# Substitutions in a minibinder against the arginine repressor

The target was the arginine repressor.

Target sequence: MTLTVADSSRGGVSKSRRHAIIEEILSTEIISSQPELQDALEKRGISVAQATLSRDLIEVRATKVRDASGRQIYALATHVNNDMFREEAGEQKLKRWAEELLVGVAPAQNLLVLRTPAGAANFLASAIDAARYESVVGCVAGDDTILVICTSAETAQEFADKLLSFGK

Starting binder sequence: SRSARGLLEFFLALAARSPERGDSLMGDFFDHAREEPGLYPGLSAREFRDFVRAHRAFRAEVRRLRAAQ

Predicted structure:
């Protein structure tokens, strides 16, 4: 019996409640089309016309982005920088910038010393931060030098190799 | 400032070797600096605008020299 709870055909769920559920769905599931989102809402007892859903997506500032596999999916603009999307976008940015800005890499235990052109350390370091690598505890930038603190000597060497692979 | 001059010289050298790569990276830097002005305390809005103008003048000169060849 489907009449035990809230009427699933009723559009009486508040706009703010519906938006919160949309935000939850987009944060936790892979949704590549409005019909998929509509189905996900239906599973949560929310029936909404597609025209209303289109307006809802605009109002919650959802946008289409490419995921790691190249598939276009819906994501919240405020969550475009969540770990999954930040890592993909940040690594592409890090690769492009390191190709031009990385002058040298010197690992020492769990630390990396990176060299850049004068004035470029903060610029390159911002791409390292945006990539959100679990193996990177953090970094400190001077004028032409970045100190990267890694979780171990092994992760420092792996990150050094990754950075050098970006430059060829 | 000295850091801004160093960056300008680097971007100009890169653009001389590859105008497309120089333009792309300089554009990325301007976007980054505009969004994160606190990271560049020695780069005033005036210095930033002067840096942009110098870059544009340099790019125009490079395009003109290449068109002449």
């Amino acid at each position: 019996m489907t009449l035990t709870v809230a009427d699933s055909s009723r559009g009486g769920v508040s706009k703010s409640r519906r938006h919160a559920i949309i935000e939850e769905i987009l944060s936790t599931e892979i949704i590549s089309s409005q019909p998929e989102l509509q189905d996900a809402l239906e599973k949560r007892g929310i029936s909404v016309a597609q025209a209303t859903l289109s307006r809802d997506l605009i109002e919650v500032r959802a946008t289409k982005v490419r995921d790691a596999s190249g598939r276009q999916i819906y994501a919240l603009a405020t969550h475009v920088n969540n770990d999954m999307f930040r890592e993909e976008a940040g690594e592409q940015k890090l690769k492009r910038w390191a190709e031009e800005l990385l002058v040298g890499v010197a690992p020492a235990q769990n630390l990396l010393v990176l060299r850049t052109p004068a004035g470029a350390a903060n610029f390159l370091a911002s791409a390292i931060d945006a990539a959100r690598y679990e193996s990177v505890v953090g970094c400190v930038a001077g004028d032409d030098t970045i100190l990267v603190i890694c979780t171990s000597a092994e992760t420092a060497q792996e990150f050094a190799d990754k950075l050098l692979s970006f430059g060829k | 400032s000295r850091s801004a001059r160093g960056l300008l010289e680097f971007f100009l050298a890169l653009a001389a070797r590859s105008p497309e790569r120089g333009d792309s990276l300089m554009g990325d830097f301007f976007d980054h600096a505009r969004e994160e002005p606190g990271l560049y305390p020695g780069l005033s809005a005036r210095e930033f605008r002067d840096f942009v103008r110098a870059h544009r003048a340099f790019r125009a000169e490079v395009r003109r020299l290449r068109a002449a060849q």

All structures and binding outcomes described here came from computation, not from experiment.

## Asparagine in place of Leu7

In the starting design, which served as the initial lead, Leu7 of binder helix 1 rested against the target's Ala120. Asparagine at this position was predicted to be very harmful. The candidate could not be placed reliably on the target, probably because a polar amide was a poor partner for the alanine's nonpolar methyl group.

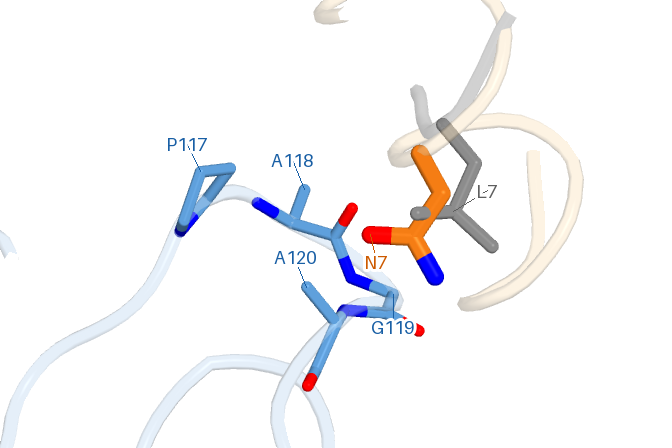
Asparagine (orange) in place of Leu7 (gray), overlaid on the earlier pose, with target residues Pro117 to Ala120 in blue. Here and below, any dashes link polar atoms that lie close in one sampled model; the text counts only contacts that most of the models share.

## Methionine in place of Phe11

Phe11, in binder helix 1, only grazed the target's Phe123. Methionine was predicted to be harmless, but was not retained. Met11 made no consistent target contact, while the binder's Leu7 gained a hydrogen bond between its backbone and that of target Ala118. The original ring apparently added little to the interface.

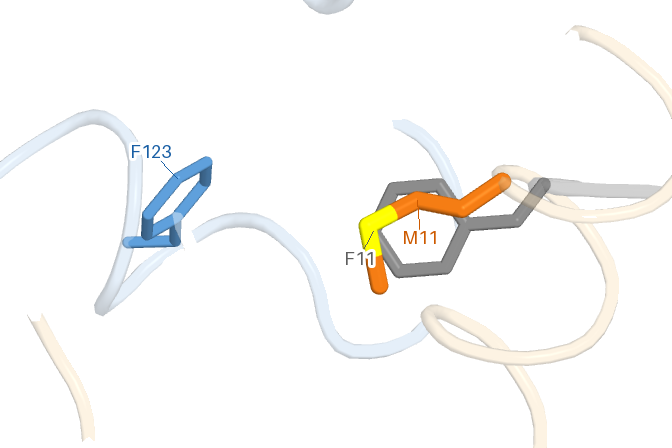
Methionine in place of Phe11, with target Phe123.

## Glutamine in place of Leu7

This candidate put glutamine at the helix 1 position that contacted target Ala120. The substitution was predicted to be severely harmful, and no dependable binding mode emerged. Glutamine is longer than asparagine yet also failed, suggesting that polarity was more of a problem than reach.

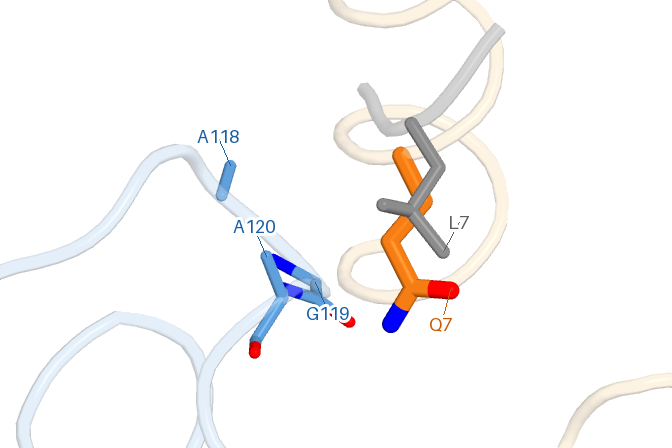
Glutamine in place of Leu7, overlaid on the earlier pose, with target Ala118, Gly119 and Ala120.

## Phenylalanine in place of Leu25

Leu25, in binder helix 2, sat among the target's Trp97, Glu100, Leu101 and Phe123. Phenylalanine here was predicted to be very harmful, leaving the binder's placement uncertain. Both side chains are hydrophobic, so the likely fault was a rigid ring too bulky for the pocket.

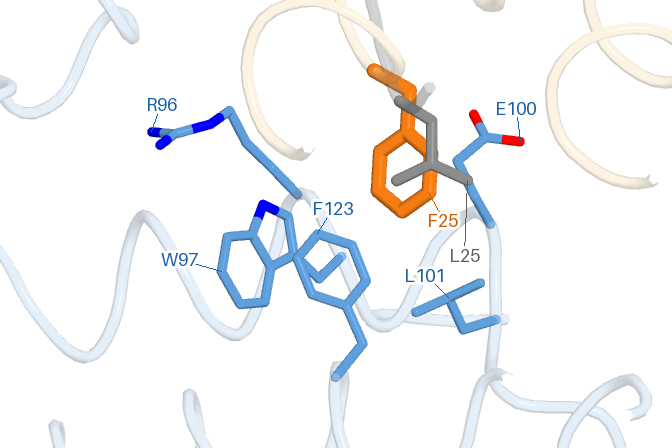
Phenylalanine in place of Leu25, with target Trp97, Glu100, Leu101 and Phe123.

## Isoleucine in place of Phe10

From binder helix 1, Phe10 lay across target Glu100, Leu101 and Pro117. Isoleucine was predicted to be harmful, and the complex could not be modelled with confidence. A shorter, branched side chain probably could not cover the same surface as the flat ring.

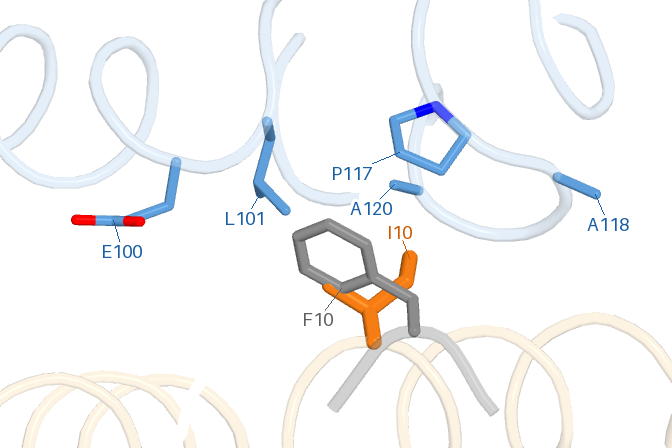
Isoleucine in place of Phe10, with target Glu100, Leu101 and Pro117.

## Asparagine in place of Ser3

Ser3, near the start of binder helix 1, formed a hydrogen bond to target Asp143. The change to asparagine was predicted to be harmless, and the current lead kept its serine. Asn3 only brushed target Gly119 and Asp143, which suggested that the hydrogen bond was dispensable.

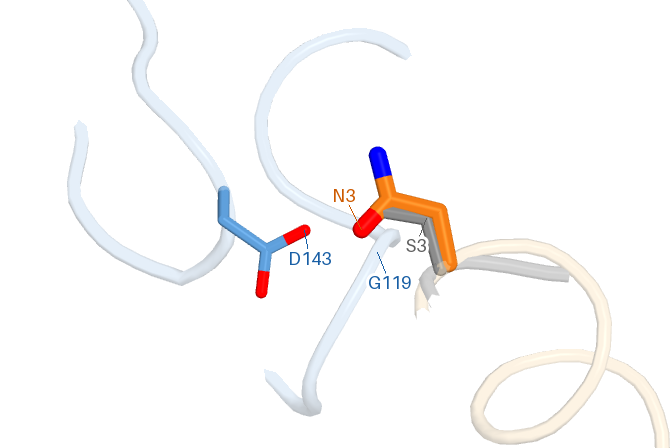
Asparagine in place of Ser3, with target Gly119 and Asp143.

## Leucine in place of Asp28

Asp28, in binder helix 2, formed a salt bridge with target Arg96 and lay against target Trp97, to which it also hydrogen-bonded. Leucine was predicted to be highly harmful. No reliable complex resulted, plausibly because a hydrocarbon side chain could neither pair with arginine nor accept a hydrogen bond from tryptophan.

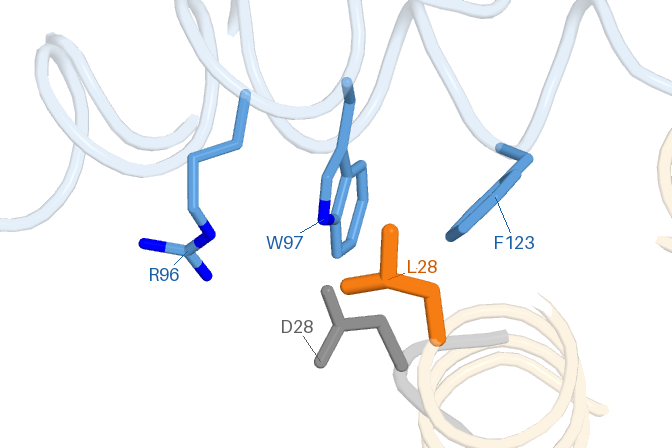
Leucine in place of Asp28, overlaid on the earlier pose, with target Arg96, Trp97 and Phe123.

## Glutamate in place of Phe29

Phe29 of binder helix 2 met the target's Phe123. Introducing glutamate was predicted to be harmful, and the binding orientation became uncertain. A carboxylate is costly to remove from water and probably suited this aromatic surface poorly.

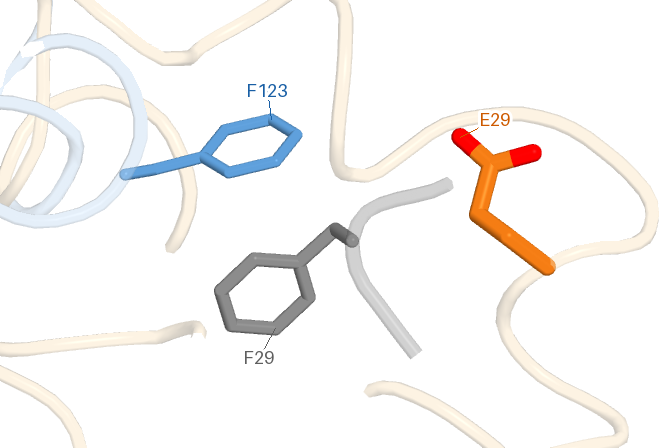
Glutamate in place of Phe29, overlaid on the earlier pose, with target Phe123.

## Glutamate in place of Asp23

Asp23, in binder helix 2, had no persistent contact with the target. Lengthening it to glutamate was predicted to be harmless, and the current lead stood. Glu23 kept the charge and likewise had no regular partner. The binder shifted on the target, for reasons the contacts did not reveal.

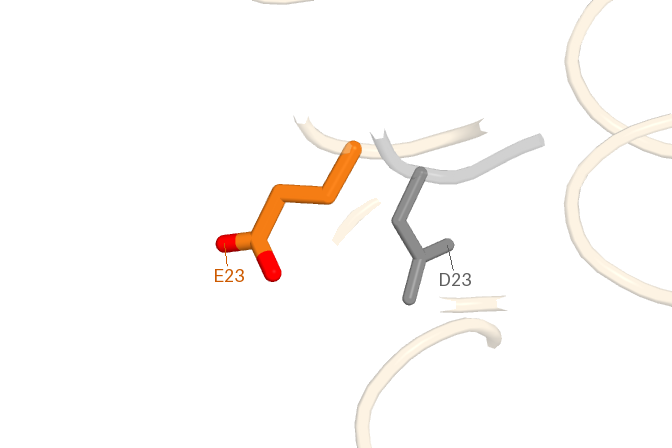
Glutamate in place of Asp23, with no target residue close enough to draw.

## Isoleucine in place of Phe29

Isoleucine replaced Phe29, the helix 2 ring that leaned on target Phe123. This candidate was predicted to be very harmful, more so than glutamate, and had no well-defined bound position. Hydrophobicity alone thus seemed insufficient: both results at this position pointed to a preference for contact between aromatic rings.

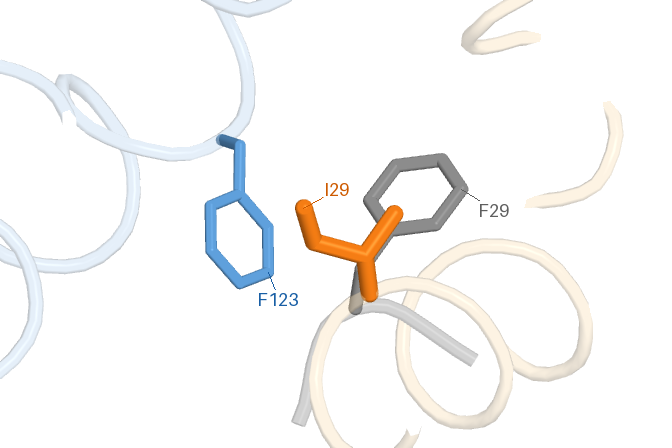
Isoleucine in place of Phe29, with target Phe123.

## Tyrosine in place of Arg21 and asparagine in place of Asp28

Both original residues formed salt bridges from binder helix 2, Arg21 with target Glu100 and Asp28 with target Arg96. Asp28 also engaged target Trp97. Together, the substitutions were predicted to be severely harmful, and no trustworthy arrangement was found. Loss of the charge pairs was a likely cause, although neither substitution was tested alone.

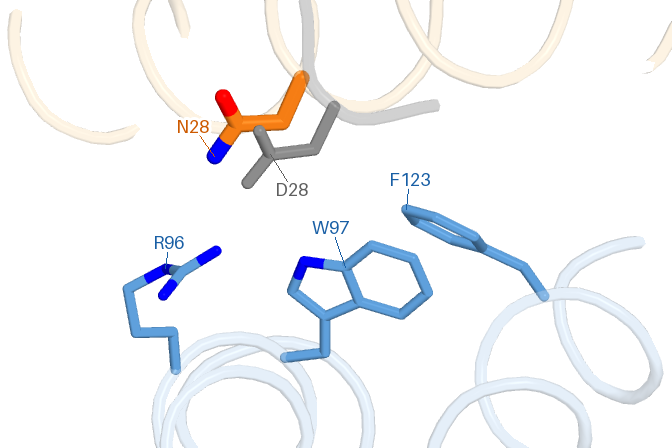
Asparagine in place of Asp28, overlaid on the earlier pose, with target Arg96, Trp97 and Phe123.

## Methionine in place of Ala4 and alanine in place of Gly6

In binder helix 1, Ala4 had no regular target partner and Gly6 lightly touched target Ala118. The pair of substitutions was predicted to be helpful, and this candidate became the current lead. Met4 still lacked a partner and Ala6 still only skimmed the target, so their contacts did not explain the gain. Replacing flexible glycine may have steadied the helix, but neither substitution could be credited separately.

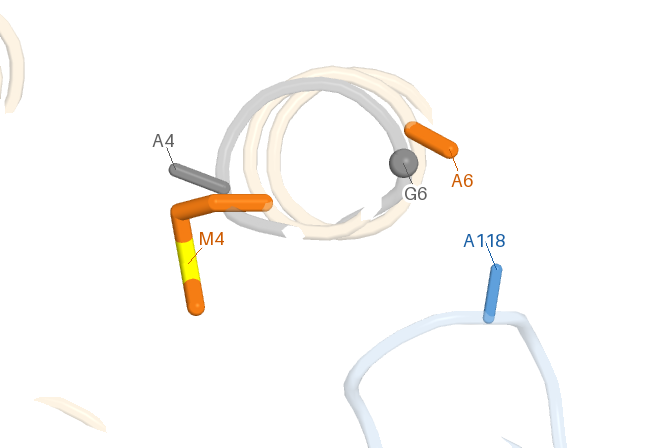
Methionine in place of Ala4 and alanine in place of Gly6, with target Ala118.

## Isoleucine in place of His32

In the current lead, His32 of helix 2 pressed against target Phe123. Isoleucine was predicted to be harmful. The binder shifted, and Ile32 met target Trp97 instead. In the binder's loop, Tyr40 gained packing against target Phe123, while Leu39 lost its packing against target Asn122. The flat histidine ring may have helped to set the binder's orientation.

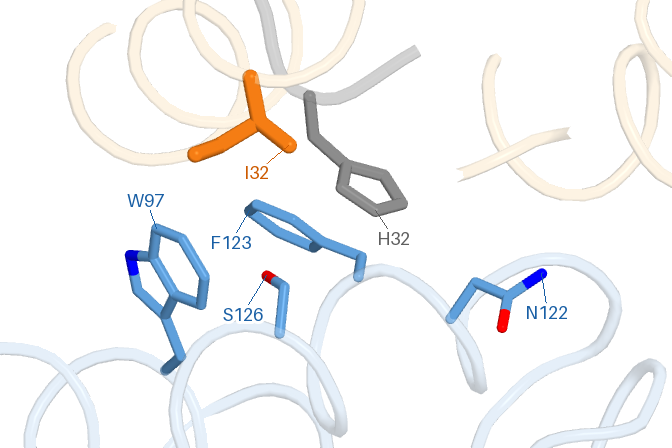
Isoleucine in place of His32, with target Trp97, Asn122, Phe123 and Ser126.

## Histidine in place of Phe10

Phe10, in helix 1 of the current lead, covered target Leu101 and Pro117. Exchanging it for histidine was predicted to be harmful. His10 hydrogen-bonded to the backbone of target Glu100 but gave up the nonpolar packing. Taken with the isoleucine result, this suggested that the position needed a ring that was both large and hydrophobic.

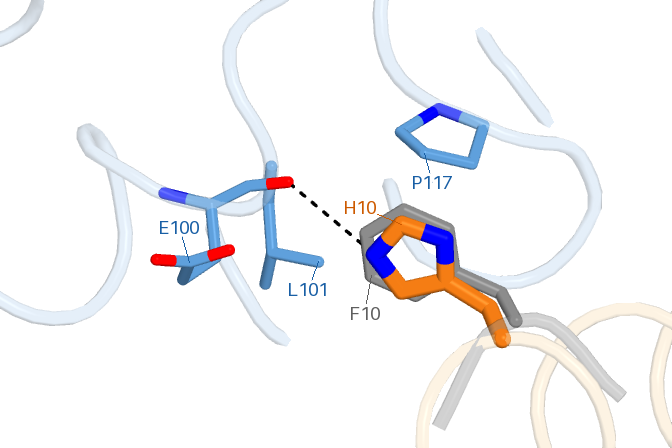
Histidine in place of Phe10, with target Glu100, Leu101 and Pro117.

## Leucine in place of Phe10 and asparagine in place of Arg21

The binder's Phe10 contacted target Leu101 and Pro117, while its Arg21 formed salt bridges with target Glu99 and Glu100. The double substitution was predicted to be harmful. In a shifted complex, Leu10 reached only Pro117, Asn21 had no lasting contact, and the binder's Leu25 parted from target Leu101. Reduced packing, lost charge pairing or both could have been responsible.

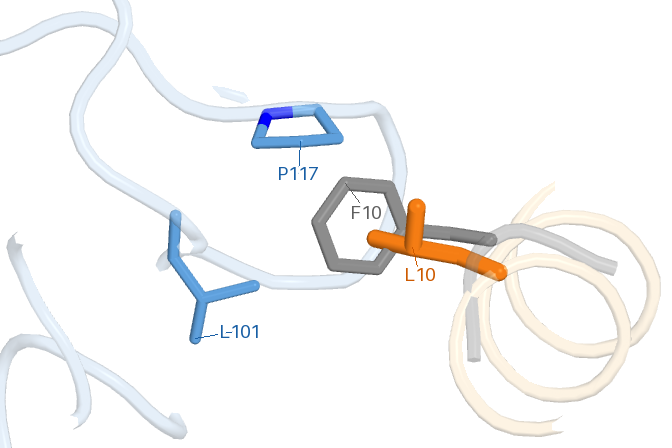
Leucine in place of Phe10, with the earlier binder overlaid on the new pose beside target Leu101 and Pro117.

## Isoleucine in place of Phe30

Phe30, in binder helix 2, made no sustained target contact. Isoleucine was predicted to be very helpful and was carried forward in the current lead. Ile30 did not engage the target either, but other binder residues gained packing: Met4 with target Gly119, Phe10 with target Glu100 and His32 with target Ser126. The binder's Leu7 lost its contact with target Ala120. The benefit was presumably indirect, perhaps arising from a change in how the binder's helices fitted together.

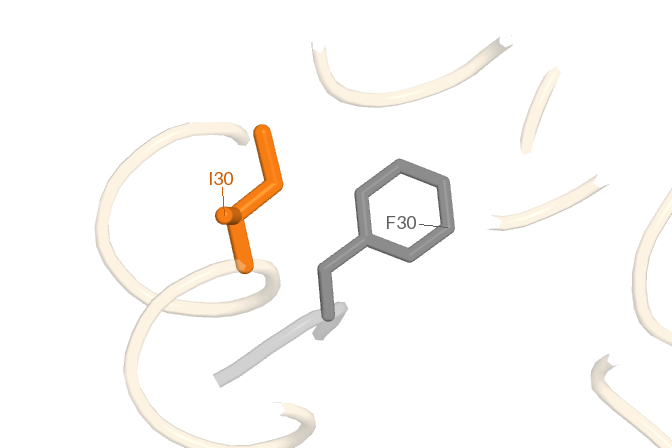
Isoleucine in place of Phe30, with no target residue close enough to draw.

## Aspartate in place of Glu35

Glu35, late in binder helix 2, had no stable partner on the target. Shortening it to aspartate was predicted to be harmless, and the current lead was unchanged. Asp35 also lacked a partner, so the length of this acidic side chain probably mattered little.

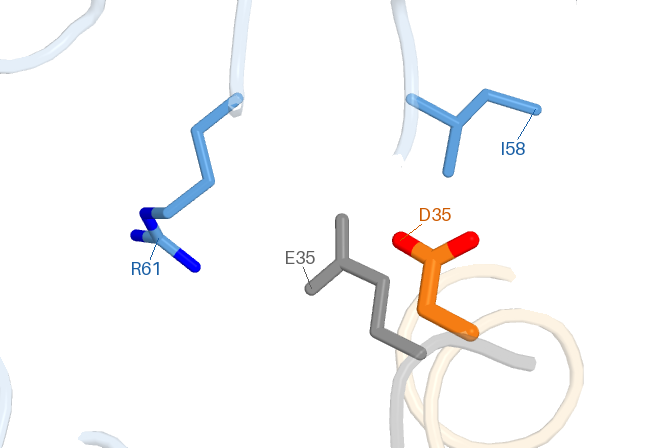
Aspartate in place of Glu35, with target Ile58 and Arg61.

## Valine in place of Phe58

The binder's Phe58 lay in helix 3 and did not consistently touch the target. Valine was predicted to be helpful, and the candidate became the current lead. Val58 also stayed out of the interface, while the binder's Leu7 regained target Ala120 and its Phe10 lost target Glu100. This exchange did not clearly account for the gain, which may have reflected packing within the binder.

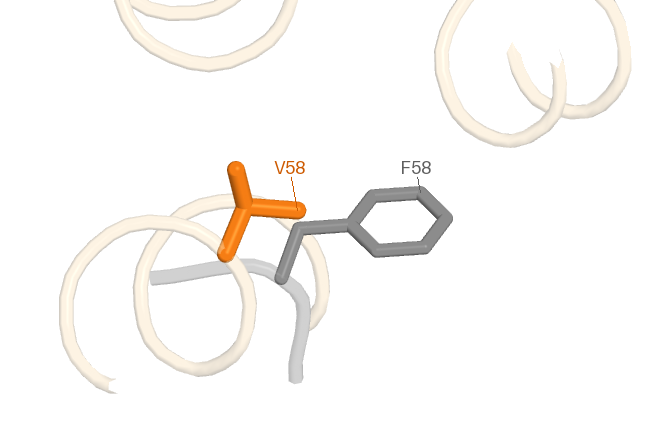
Valine in place of binder Phe58, with no target residue close enough to draw.

## The best design and what the predictions favored

The best design combined methionine in place of Ala4, alanine in place of Gly6, isoleucine in place of Phe30 and valine in place of Phe58. It was predicted to be far better than the starting design, and its interface was modelled with confidence.

Final binder sequence: SRSMRALLEFFLALAARSPERGDSLMGDFIDHAREEPGLYPGLSAREFRDFVRAHRAVRAEVRRLRAAQ

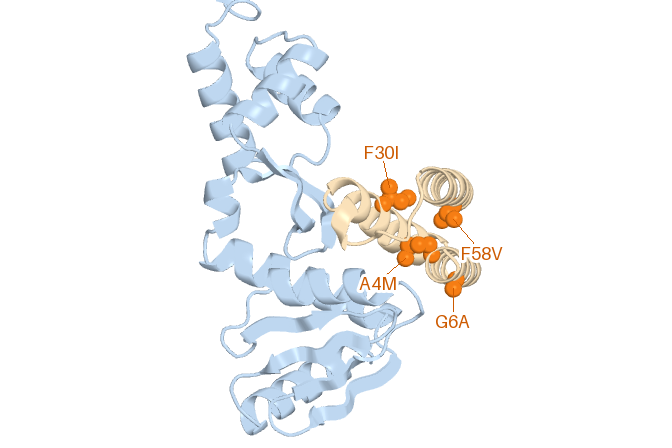
The final complex, with the target in pale blue, the binder in pale orange and side chains that differ from the start as orange spheres.

The predictions favored a closely fitted hydrophobic center. On binder helix 1, this meant leucine at position 7 against target Ala120 and phenylalanine at 10 over target Leu101 and Pro117. On helix 2, it meant leucine at 25 among target Trp97, Glu100, Leu101 and Phe123, with rings at 29 and 32 also meeting Phe123. The binder's His32 added a hydrogen bond to target Ser126.

Beside that center, the predictions favored complementary charges: aspartate at binder position 28 for target Arg96 and Trp97, and probably arginine at 21 for target Glu100, although Arg21 was never changed alone. The binder's Leu14 contacted target Glu100, and its loop residues Leu39 and Tyr40 engaged the target around Asn122 and Phe123, but these positions were not varied.

The changes to avoid were polar side chains at binder position 7, a bulky ring at 25, smaller or more polar replacements for Phe10 and Phe29, and loss of the ring at 32 or the charge at 28. Positions 3, 11, 23 and 35 tolerated the substitutions tried. Overall, the predictions favored keeping the central contact residues while pairing Met4 with Ala6 at the edge of the interface and placing smaller, branched hydrophobic residues at positions 30 and 58, outside it.